# An antibody Fv against a Bacillaceae DksA C4-type domain protein

The target, a DksA C4-type domain-containing protein from Bacillaceae, possibly one domain of it: MYESIRHELLVMRDELKQSLYRNTASTNPQVRQYIQDDLDDVERALLKLEIGVFGVDESTGAQIPYHKLSALPTARTEEEIMYH

The starting antibody, with heavy (VH) and light (VL) variable domains: VH: EVQLVESGAEVKKPGASVKVSCKASGYTFTSSFIHWVRQAPGQRLEWMGWISPDSGQTKYSQKFQDRVTITRDTSASTAYMELSSLRSEDTAIYYCARLLVRLSRSPSNTLSLRLDYWGQGTLVTVSS VL: QSALTQPASVSGSPGQSITISCTGTSSNIGKYNFVSWFQQHPGKAPKLMLYDVSTRPSGVSSRFSGSKSGNTASLTISGLQAEDEADYYCSSLAGNLGLVFGGGTKLTVL

Co-folded model of the target and the binder:
Amino acid sequence: MYESIRHELLVMRDELKQSLYRNTASTNPQVRQYIQDDLDDVERALLKLEIGVFGVDESTGAQIPYHKLSALPTARTEEEIMYH
Amino acid sequence: EVQLVESGAEVKKPGASVKVSCKASGYTFTSSFIHWVRQAPGQRLEWMGWISPDSGQTKYSQKFQDRVTITRDTSASTAYMELSSLRSEDTAIYYCARLLVRLSRSPSNTLSLRLDYWGQGTLVTVSS
Amino acid sequence: QSALTQPASVSGSPGQSITISCTGTSSNIGKYNFVSWFQQHPGKAPKLMLYDVSTRPSGVSSRFSGSKSGNTASLTISGLQAEDEADYYCSSLAGNLGLVFGGGTKLTVL
């Protein structure tokens, strides 16, 4: 079950959309691109949840462990995940 | 080379069960979903369900969820579909197919889904 | 459970182009870009011709192309050849990796 992760991703999406809206023509294009990249990552994770492939490592096809996914829900591969 | 090889044809009586196997080779079995799709004579393809061989998680079509069970044996790289309470209208060819999930490089970061490899099909005949 | 709607049959002459339509709903074709097309010759398993609406797998002729507008996807075959005579099925994602298929279209090459 990924309900907690899904909720977190929905909040992140809404915050990133608002940030992109506030950072229109007066914002450095590189900063806008960084915000858009983060939004794309969140949207991809949400799509994976919706279609049933969330947590699949995109390089190996293996399932990423839950505790790693909860740390970085937008991760594309297990290797991208860093611990504190 | 990727191959999905299904078990041989089956003849069953109404009320029996059938279990079709699908042995995968040429790729890492746990890295892709296996879907089951059937086709009655002269009819459309009909989705039955899928399994993630890594987790064992399944989803079933609403039509079949009371009668179908999909399982796997990771050590044998084999998926199975069992259909119970057979009726004459269950006479069909039963296919397994691999669903590949990957990231498309263009346009950047989009998901790609494809049923790229199919088993040869297993004819199940249900006759009274 | 919704099925995708395809014409029962289409026909064309060698060298012509033909288009097969596949109409779904806002819950499948209209929502996702996960439309596939399969070619099936008699007695054979389906063969993937297009996925993700318009992408050809390796080894599939560039004569096969796909598009989508709203709730309708289309397969176009240009330069028709005798070996193109087959049944064609569309499919779409319907949520939770569930799939929905069209009823199939018999293509006759005259």

The site covers the end of a target helix and the loop that follows. The light chain gathers around the target's Leu47, Glu50 and Ile51. The heavy chain reaches Leu47 and Lys48 on the helix, and Val53, Glu58, Gly61 and Gln63 beyond it.

Numbering runs sequentially along each chain, without an antibody numbering scheme. Residues marked heavy or light belong to the antibody, and all others to the target. None of these antibodies has been made or assayed, so every structure and outcome is a prediction. Each step applies its swaps to the current lead, initially the starting antibody.

## Light CDR3 and the heavy-chain loops

Step 1 combines heavy D54N, heavy L111G and light N96D, and it underperforms the current lead in silico. In the lead, heavy Asp54 hydrogen-bonds to the Gln63 backbone, heavy Leu111 rests against Leu47 and Lys48, and light Asn96 shares a backbone hydrogen bond with Glu50. The variant cannot be placed reliably, so its contacts are unknown. Glycine removes a hydrophobic side chain and the new aspartate could repel Glu50, but neither effect is isolated.

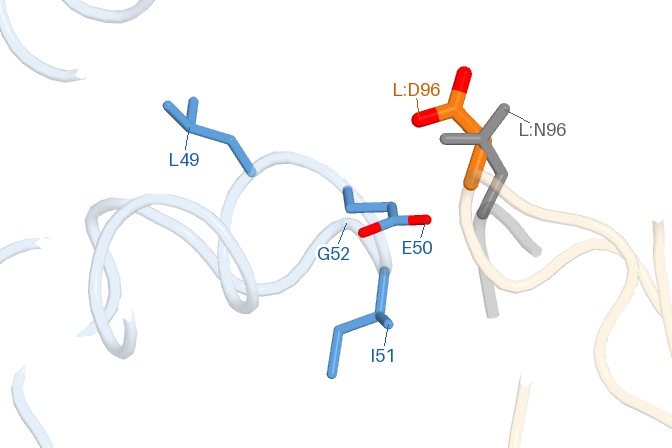
Light N96D beside target Leu49 to Gly52, with the old side chain gray, the new one orange and target residues blue. Dashes in these pictures mark polar contacts in a single prediction; only those that persist from model to model count as bonds in the text.

Step 2, with heavy S31N, light N96D and light L97V, comes out about level in silico and is not kept. Heavy Ser31 lies against Gly61, whereas the longer asparagine packs on Thr60 and hydrogen-bonds to its backbone. Meanwhile, both light positions lose steady contact, giving up backbone bonds to Glu50 and Ile51 and the packing of light Leu97 on Val53. A gain on one chain may be offsetting a loss on the other.

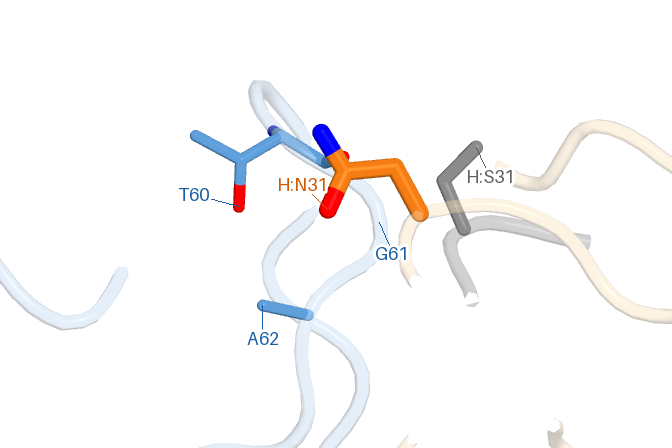
Heavy S31N beside target Thr60, Gly61 and Ala62.

Heavy V101I and light N96F make up step 3, which also matches the current lead in silico without replacing it. Heavy Val101 packs on Val53, and isoleucine adds a little bulk there. Phenylalanine puts a large ring where light Asn96 meets Glu50. With no dependable model of the complex, the fit of either side chain remains open.

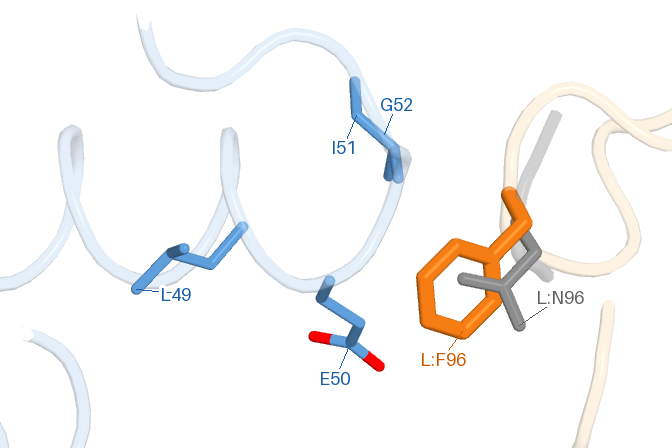
Light N96F beside target Leu49, Glu50, Ile51 and Gly52.

Step 4 pairs heavy D54N with heavy L111Q and underperforms in silico. The first swap removes the charge from the group bonded to the Gln63 backbone. The second puts a polar amide against Leu47 and the hydrocarbon stem of Lys48, a surface likely to suit leucine better. That is an inference, since the variant's position is uncertain.

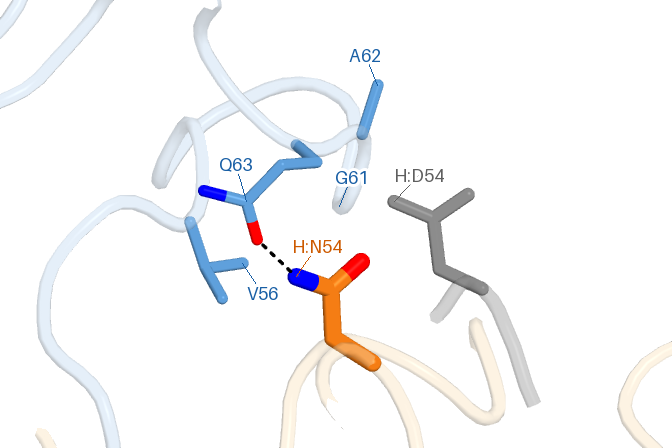
Heavy D54N with target Val56, Gly61, Ala62 and Gln63.

In step 5, heavy S31E joins heavy D54N, with little change in silico, and the lead stays. Glutamate brings length and charge to the serine's spot beside Gly61, though no trustworthy pose shows where it goes. Because D54N appears here without a net penalty, suspicion for steps 1 and 4 shifts toward the loss of heavy Leu111.

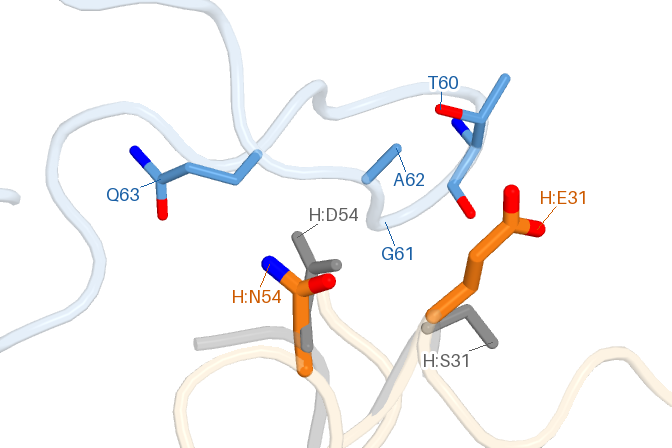
Heavy S31E and D54N beside target Thr60 to Gln63.

## Around the end of the target helix

Step 6 brings heavy L111Y and light K31N, and the pair underperforms in silico. Tyrosine is bulkier than the leucine on Leu47 and Lys48. Light Lys31 forms a salt bridge with Glu50, which a short, neutral asparagine cannot reproduce. Either could be costly, and the variant is too poorly placed to separate them.

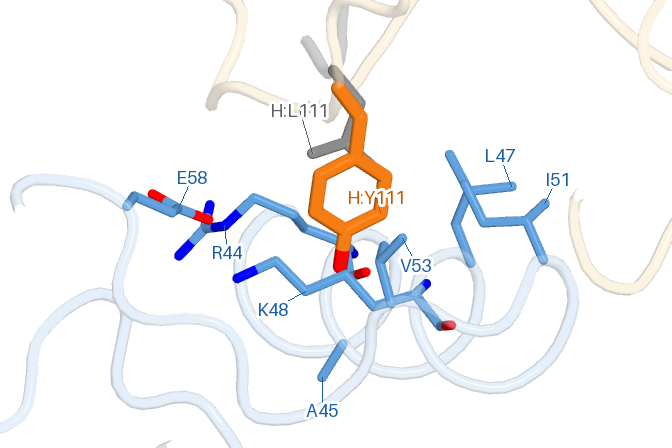
Heavy L111Y, with the variant laid onto the earlier design's pose, near target Leu47, Lys48, Ile51, Val53 and Glu58.

Light Y32Q and light N96Q, in step 7, perform about like the current lead in silico and are left behind. Light Tyr32 packs on Leu47, Glu50 and Ile51 and hydrogen-bonds to Glu50. Glutamine can still hydrogen-bond but has no ring, while at light 96 it simply lengthens the amide side chain. No reliable pose emerges, and the old contacts do not explain why losing the ring costs so little.

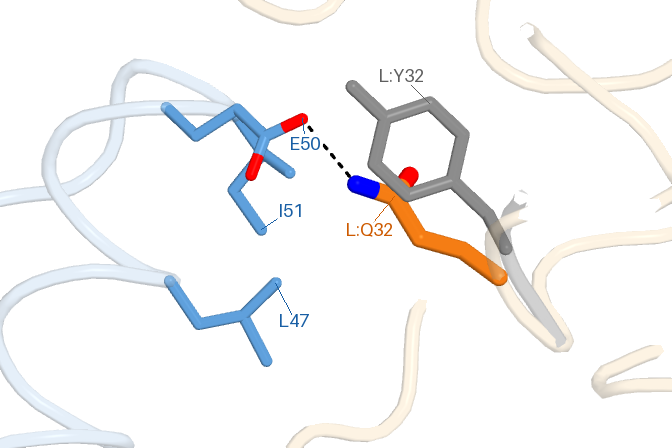
Light Y32Q beside target Leu47, Glu50 and Ile51.

Step 8 tries heavy T30S, light F34W and light L97V, and underperforms in silico. Heavy Thr30 only grazes Gly61, but light Phe34 packs on Ile51, and light Leu97 bonds to the Ile51 backbone and rests on Val53. Tryptophan may crowd Ile51 and valine may fall short of Val53, although the new contacts cannot be resolved.

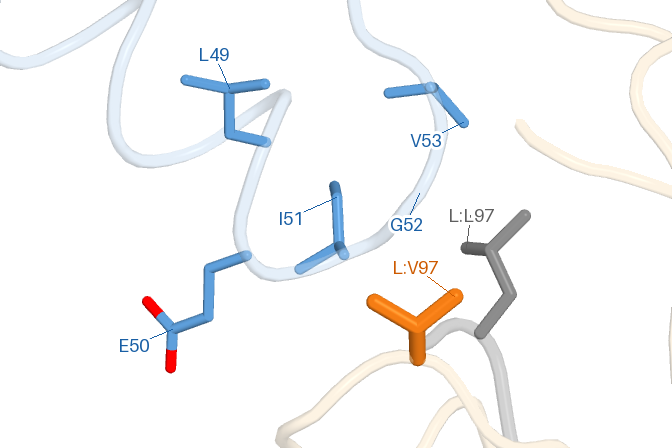
Light L97V beside target Leu49 to Val53.

Step 9 unites heavy S31N and light N96F, which together outperform the current lead in silico and are carried forward. Heavy Asn31 hydrogen-bonds to the Thr60 backbone and packs along Thr60, Gly61 and Ala62. Light Phe96 trades the backbone bond with Glu50 for packing on Ile51 and Gly52. Elsewhere, heavy Leu103 gains contact with Arg76, and heavy Asp54 loses its bond to Gln63.

The chemistry is plausible at both spots, with an amide meeting exposed backbone and a ring covering a nonpolar patch. Each swap has already appeared in a level step with other partners, so the credit belongs to the pair.

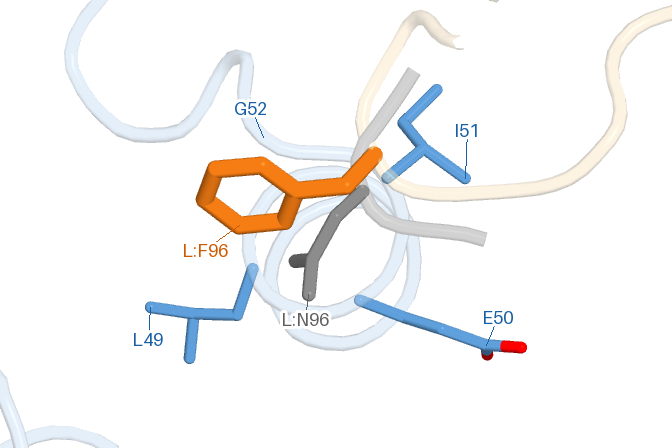
Light N96F with target Leu49, Glu50, Ile51 and Gly52.

## The target loop and heavy CDR3

With heavy F33V and heavy L111Y, step 10 underperforms the current lead in silico. Heavy Phe33 covers Val53 and Val56, while the smaller valine makes no lasting contact. Heavy Tyr111 keeps Lys48 but shifts from Leu47 to Val53. Heavy Arg102, heavy Leu103 and light Tyr32 also lose their packing on Thr60, Arg76 and Leu47, respectively. Light Phe96 gains a backbone bond to Glu50 and light Leu97 reaches Gly52, but these apparently do not make up for the lost hydrophobic cover.

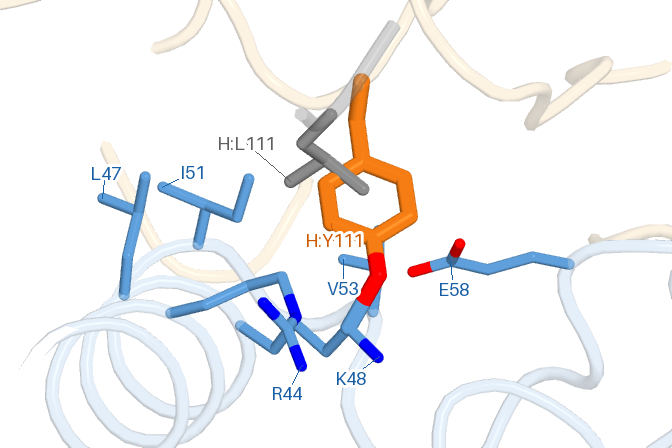
Heavy L111Y among target Arg44, Leu47, Lys48, Ile51, Val53 and Glu58.

Step 11, heavy R105I with heavy L113G, underperforms by a wide margin in silico. Heavy Arg105 has no steady target contact and heavy Leu113 only brushes Ile51, so direct contacts do not explain the drop. The variant has no dependable pose. Glycine might loosen the long CDR3 loop, or the lost positive charge might matter near an acidic stretch of the target.

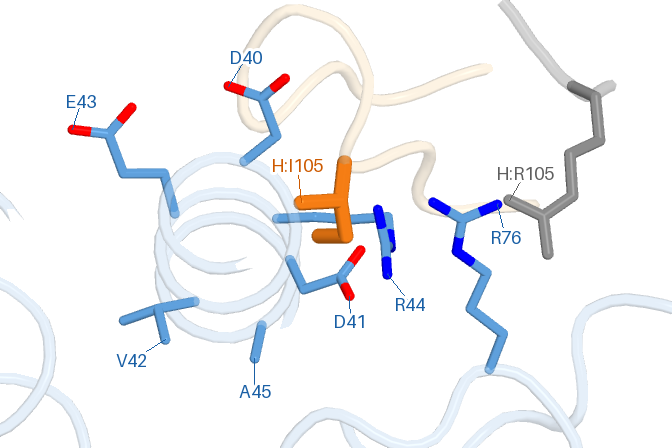
Heavy R105I, with the variant laid onto the earlier design's pose, shown with target Asp40 to Ala45 and Arg76.

In step 12, heavy N31S and heavy T110S underperform in silico. Back at serine, heavy 31 loses the Thr60 hydrogen bond and only skims Thr60 and Gly61. Heavy Ser110 gives up the threonine's faint contact with Arg44 and Glu58, and the bond from heavy Asp54 to Gln63 returns. The larger contact loss is at heavy 31, which supports a role for asparagine without isolating it.

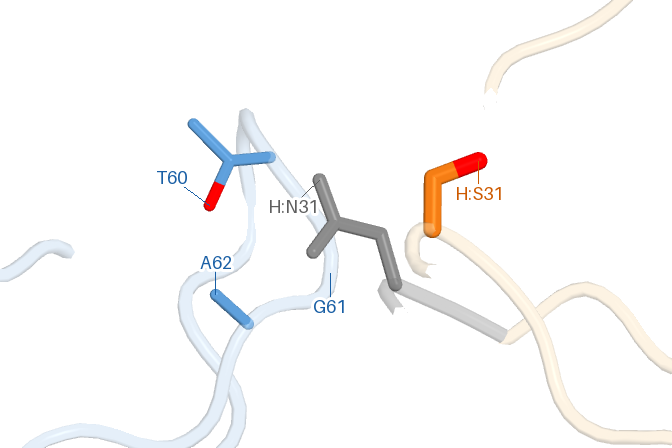
Heavy N31S beside target Thr60, Gly61 and Ala62.

## Charged side chains and the rim of the site

Step 13 introduces heavy L103P and light K31R. It outperforms the current lead in silico, and both swaps stay. Heavy Pro103 still packs on Glu58 but lacks the leucine's backbone bond to it and its contact with Arg76. Light Arg31 preserves the Glu50 salt bridge. Heavy Asp54 regains Gln63 and heavy Thr110 packs on Arg44, while heavy Arg102 lets go of Thr60 and light Phe96 of Ile51.

This mixed exchange does not clearly account for the gain. Proline may stiffen the loop, and arginine's broad charged group may pair better with the glutamate.

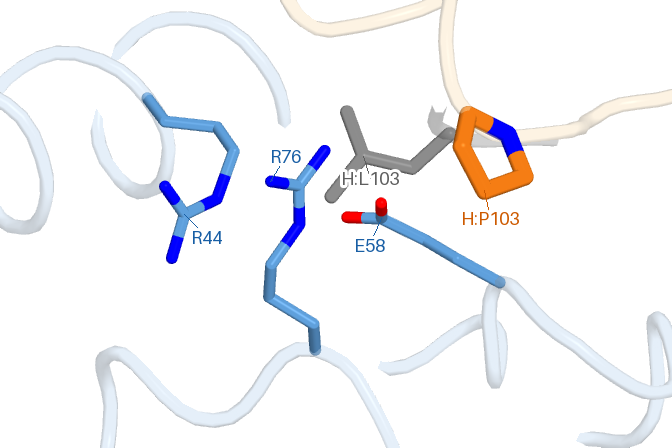
Heavy L103P with target Arg44, Glu58 and Arg76.

Light Y32W and light L93I form step 14, which underperforms sharply in silico. Light Trp32 still packs on Leu47, Glu50 and Ile51, but the tyrosine's hydrogen bond to Glu50 is gone. Light Ile93, branched closer to the backbone than leucine, hardly reaches Ile51. Heavy Thr110 also loses a backbone bond to Arg76. Since tyrosine is replaced in step 7 with little net effect, the missing hydroxyl may be only part of the cause, alongside a poorer fit around Ile51.

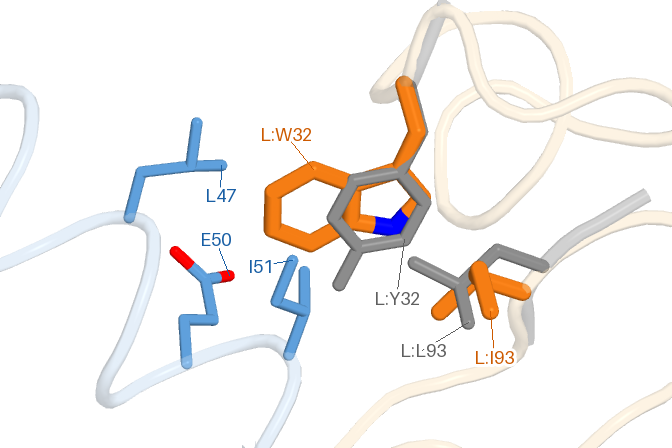
Light Y32W and L93I around target Leu47, Glu50 and Ile51.

Step 15 makes the heavy swaps P107S, S108P and T110R, and outperforms in silico to become the current lead. Heavy 107 has no steady contact before or after. Heavy 108, previously out of contact, now hydrogen-bonds to Arg76 through its backbone. Heavy Arg110 only grazes Arg76, giving up the threonine's backbone bond to it and packing on Arg44. Moving the proline along by one position may favor a better-fitting loop shape, but no single swap can be credited.

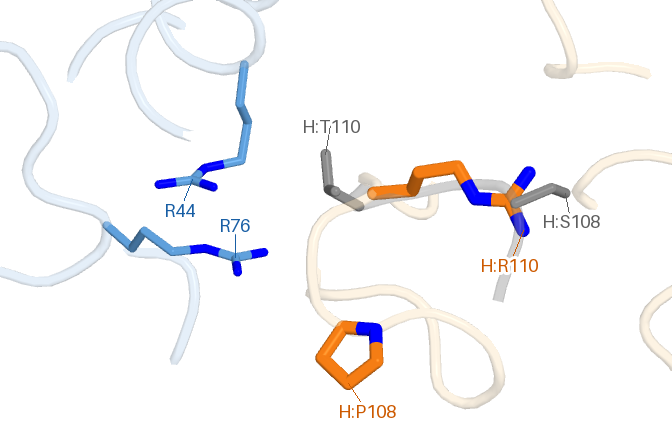
Heavy T110R and S108P near target Arg44 and Arg76.

Heavy D54G and light G98Q, in step 16, outperform the current lead in silico and are kept. Heavy Gly54 loses the bond to Gln63, and light 98 has no steady contact as either residue. Nearby, light Phe96 regains Ile51 and light Leu97 packs on Gly52. The benefit may be indirect, through a better-seated light CDR3, and the Gln63 bond appears dispensable.

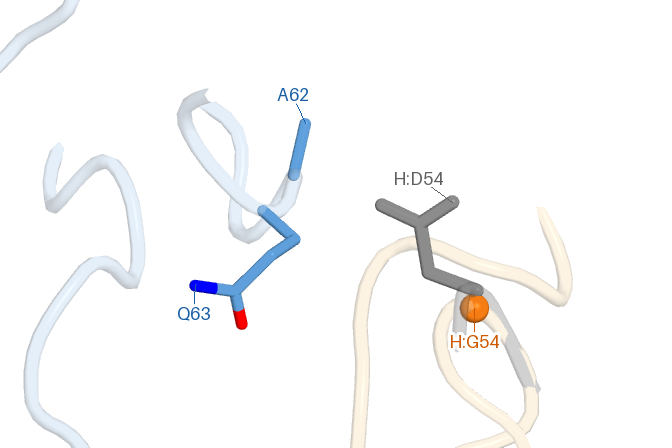
Heavy D54G beside target Ala62 and Gln63.

## The interface as a whole

The design from step 16 is the best overall, far outperforming the start in silico with a confidently predicted interface. It carries heavy S31N, D54G, L103P, P107S, S108P and T110R, and light K31R, N96F and G98Q.

Its sequence: VH: EVQLVESGAEVKKPGASVKVSCKASGYTFTNSFIHWVRQAPGQRLEWMGWISPGSGQTKYSQKFQDRVTITRDTSASTAYMELSSLRSEDTAIYYCARLLVRPSRSSPNRLSLRLDYWGQGTLVTVSS VL: QSALTQPASVSGSPGQSITISCTGTSSNIGRYNFVSWFQQHPGKAPKLMLYDVSTRPSGVSSRFSGSKSGNTASLTISGLQAEDEADYYCSSLAGFLQLVFGGGTKLTVL

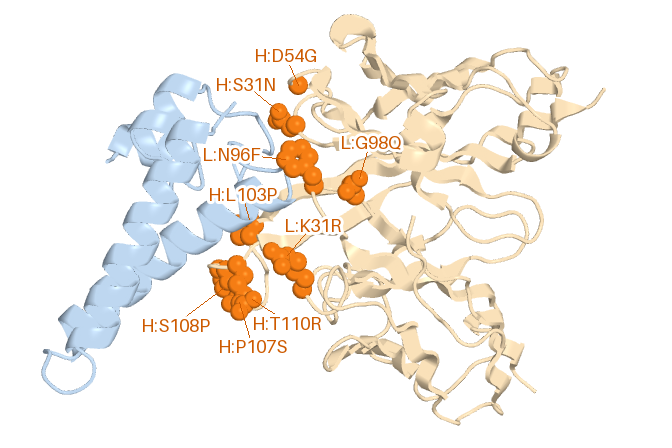
The whole final complex, with the target pale blue, the antibody pale orange and side chains that differ from the start as orange spheres.

The predictions favor close hydrophobic cover around the end of the target helix. Light Tyr32, Phe34, Leu93 and Phe96 surround Ile51, light Leu97 bonds to its backbone and lies on Gly52 and Val53, and heavy Phe33 and Val101 cover Val53 and Val56. Heavy Leu111 packs on Lys48 and Glu58, and every variant replacing it underperforms, though always alongside other swaps.

Around that core, the models favor a positive side chain at light 31 for Glu50, which light Tyr32 also hydrogen-bonds, and an asparagine at heavy 31 for the Thr60 backbone. Heavy CDR3 seems to contribute through shape, with Pro103 on Glu58 and the backbones of Pro108 and Asn109 bonding to Arg76 and Arg44.

The predictions argue against combinations that shrink heavy Phe33, remove the charge at light 31, or put tryptophan at light 32 or 34. They also call for care with heavy Arg105 and Leu113, whose joint replacement is very costly in silico even though they make almost no contact with the target.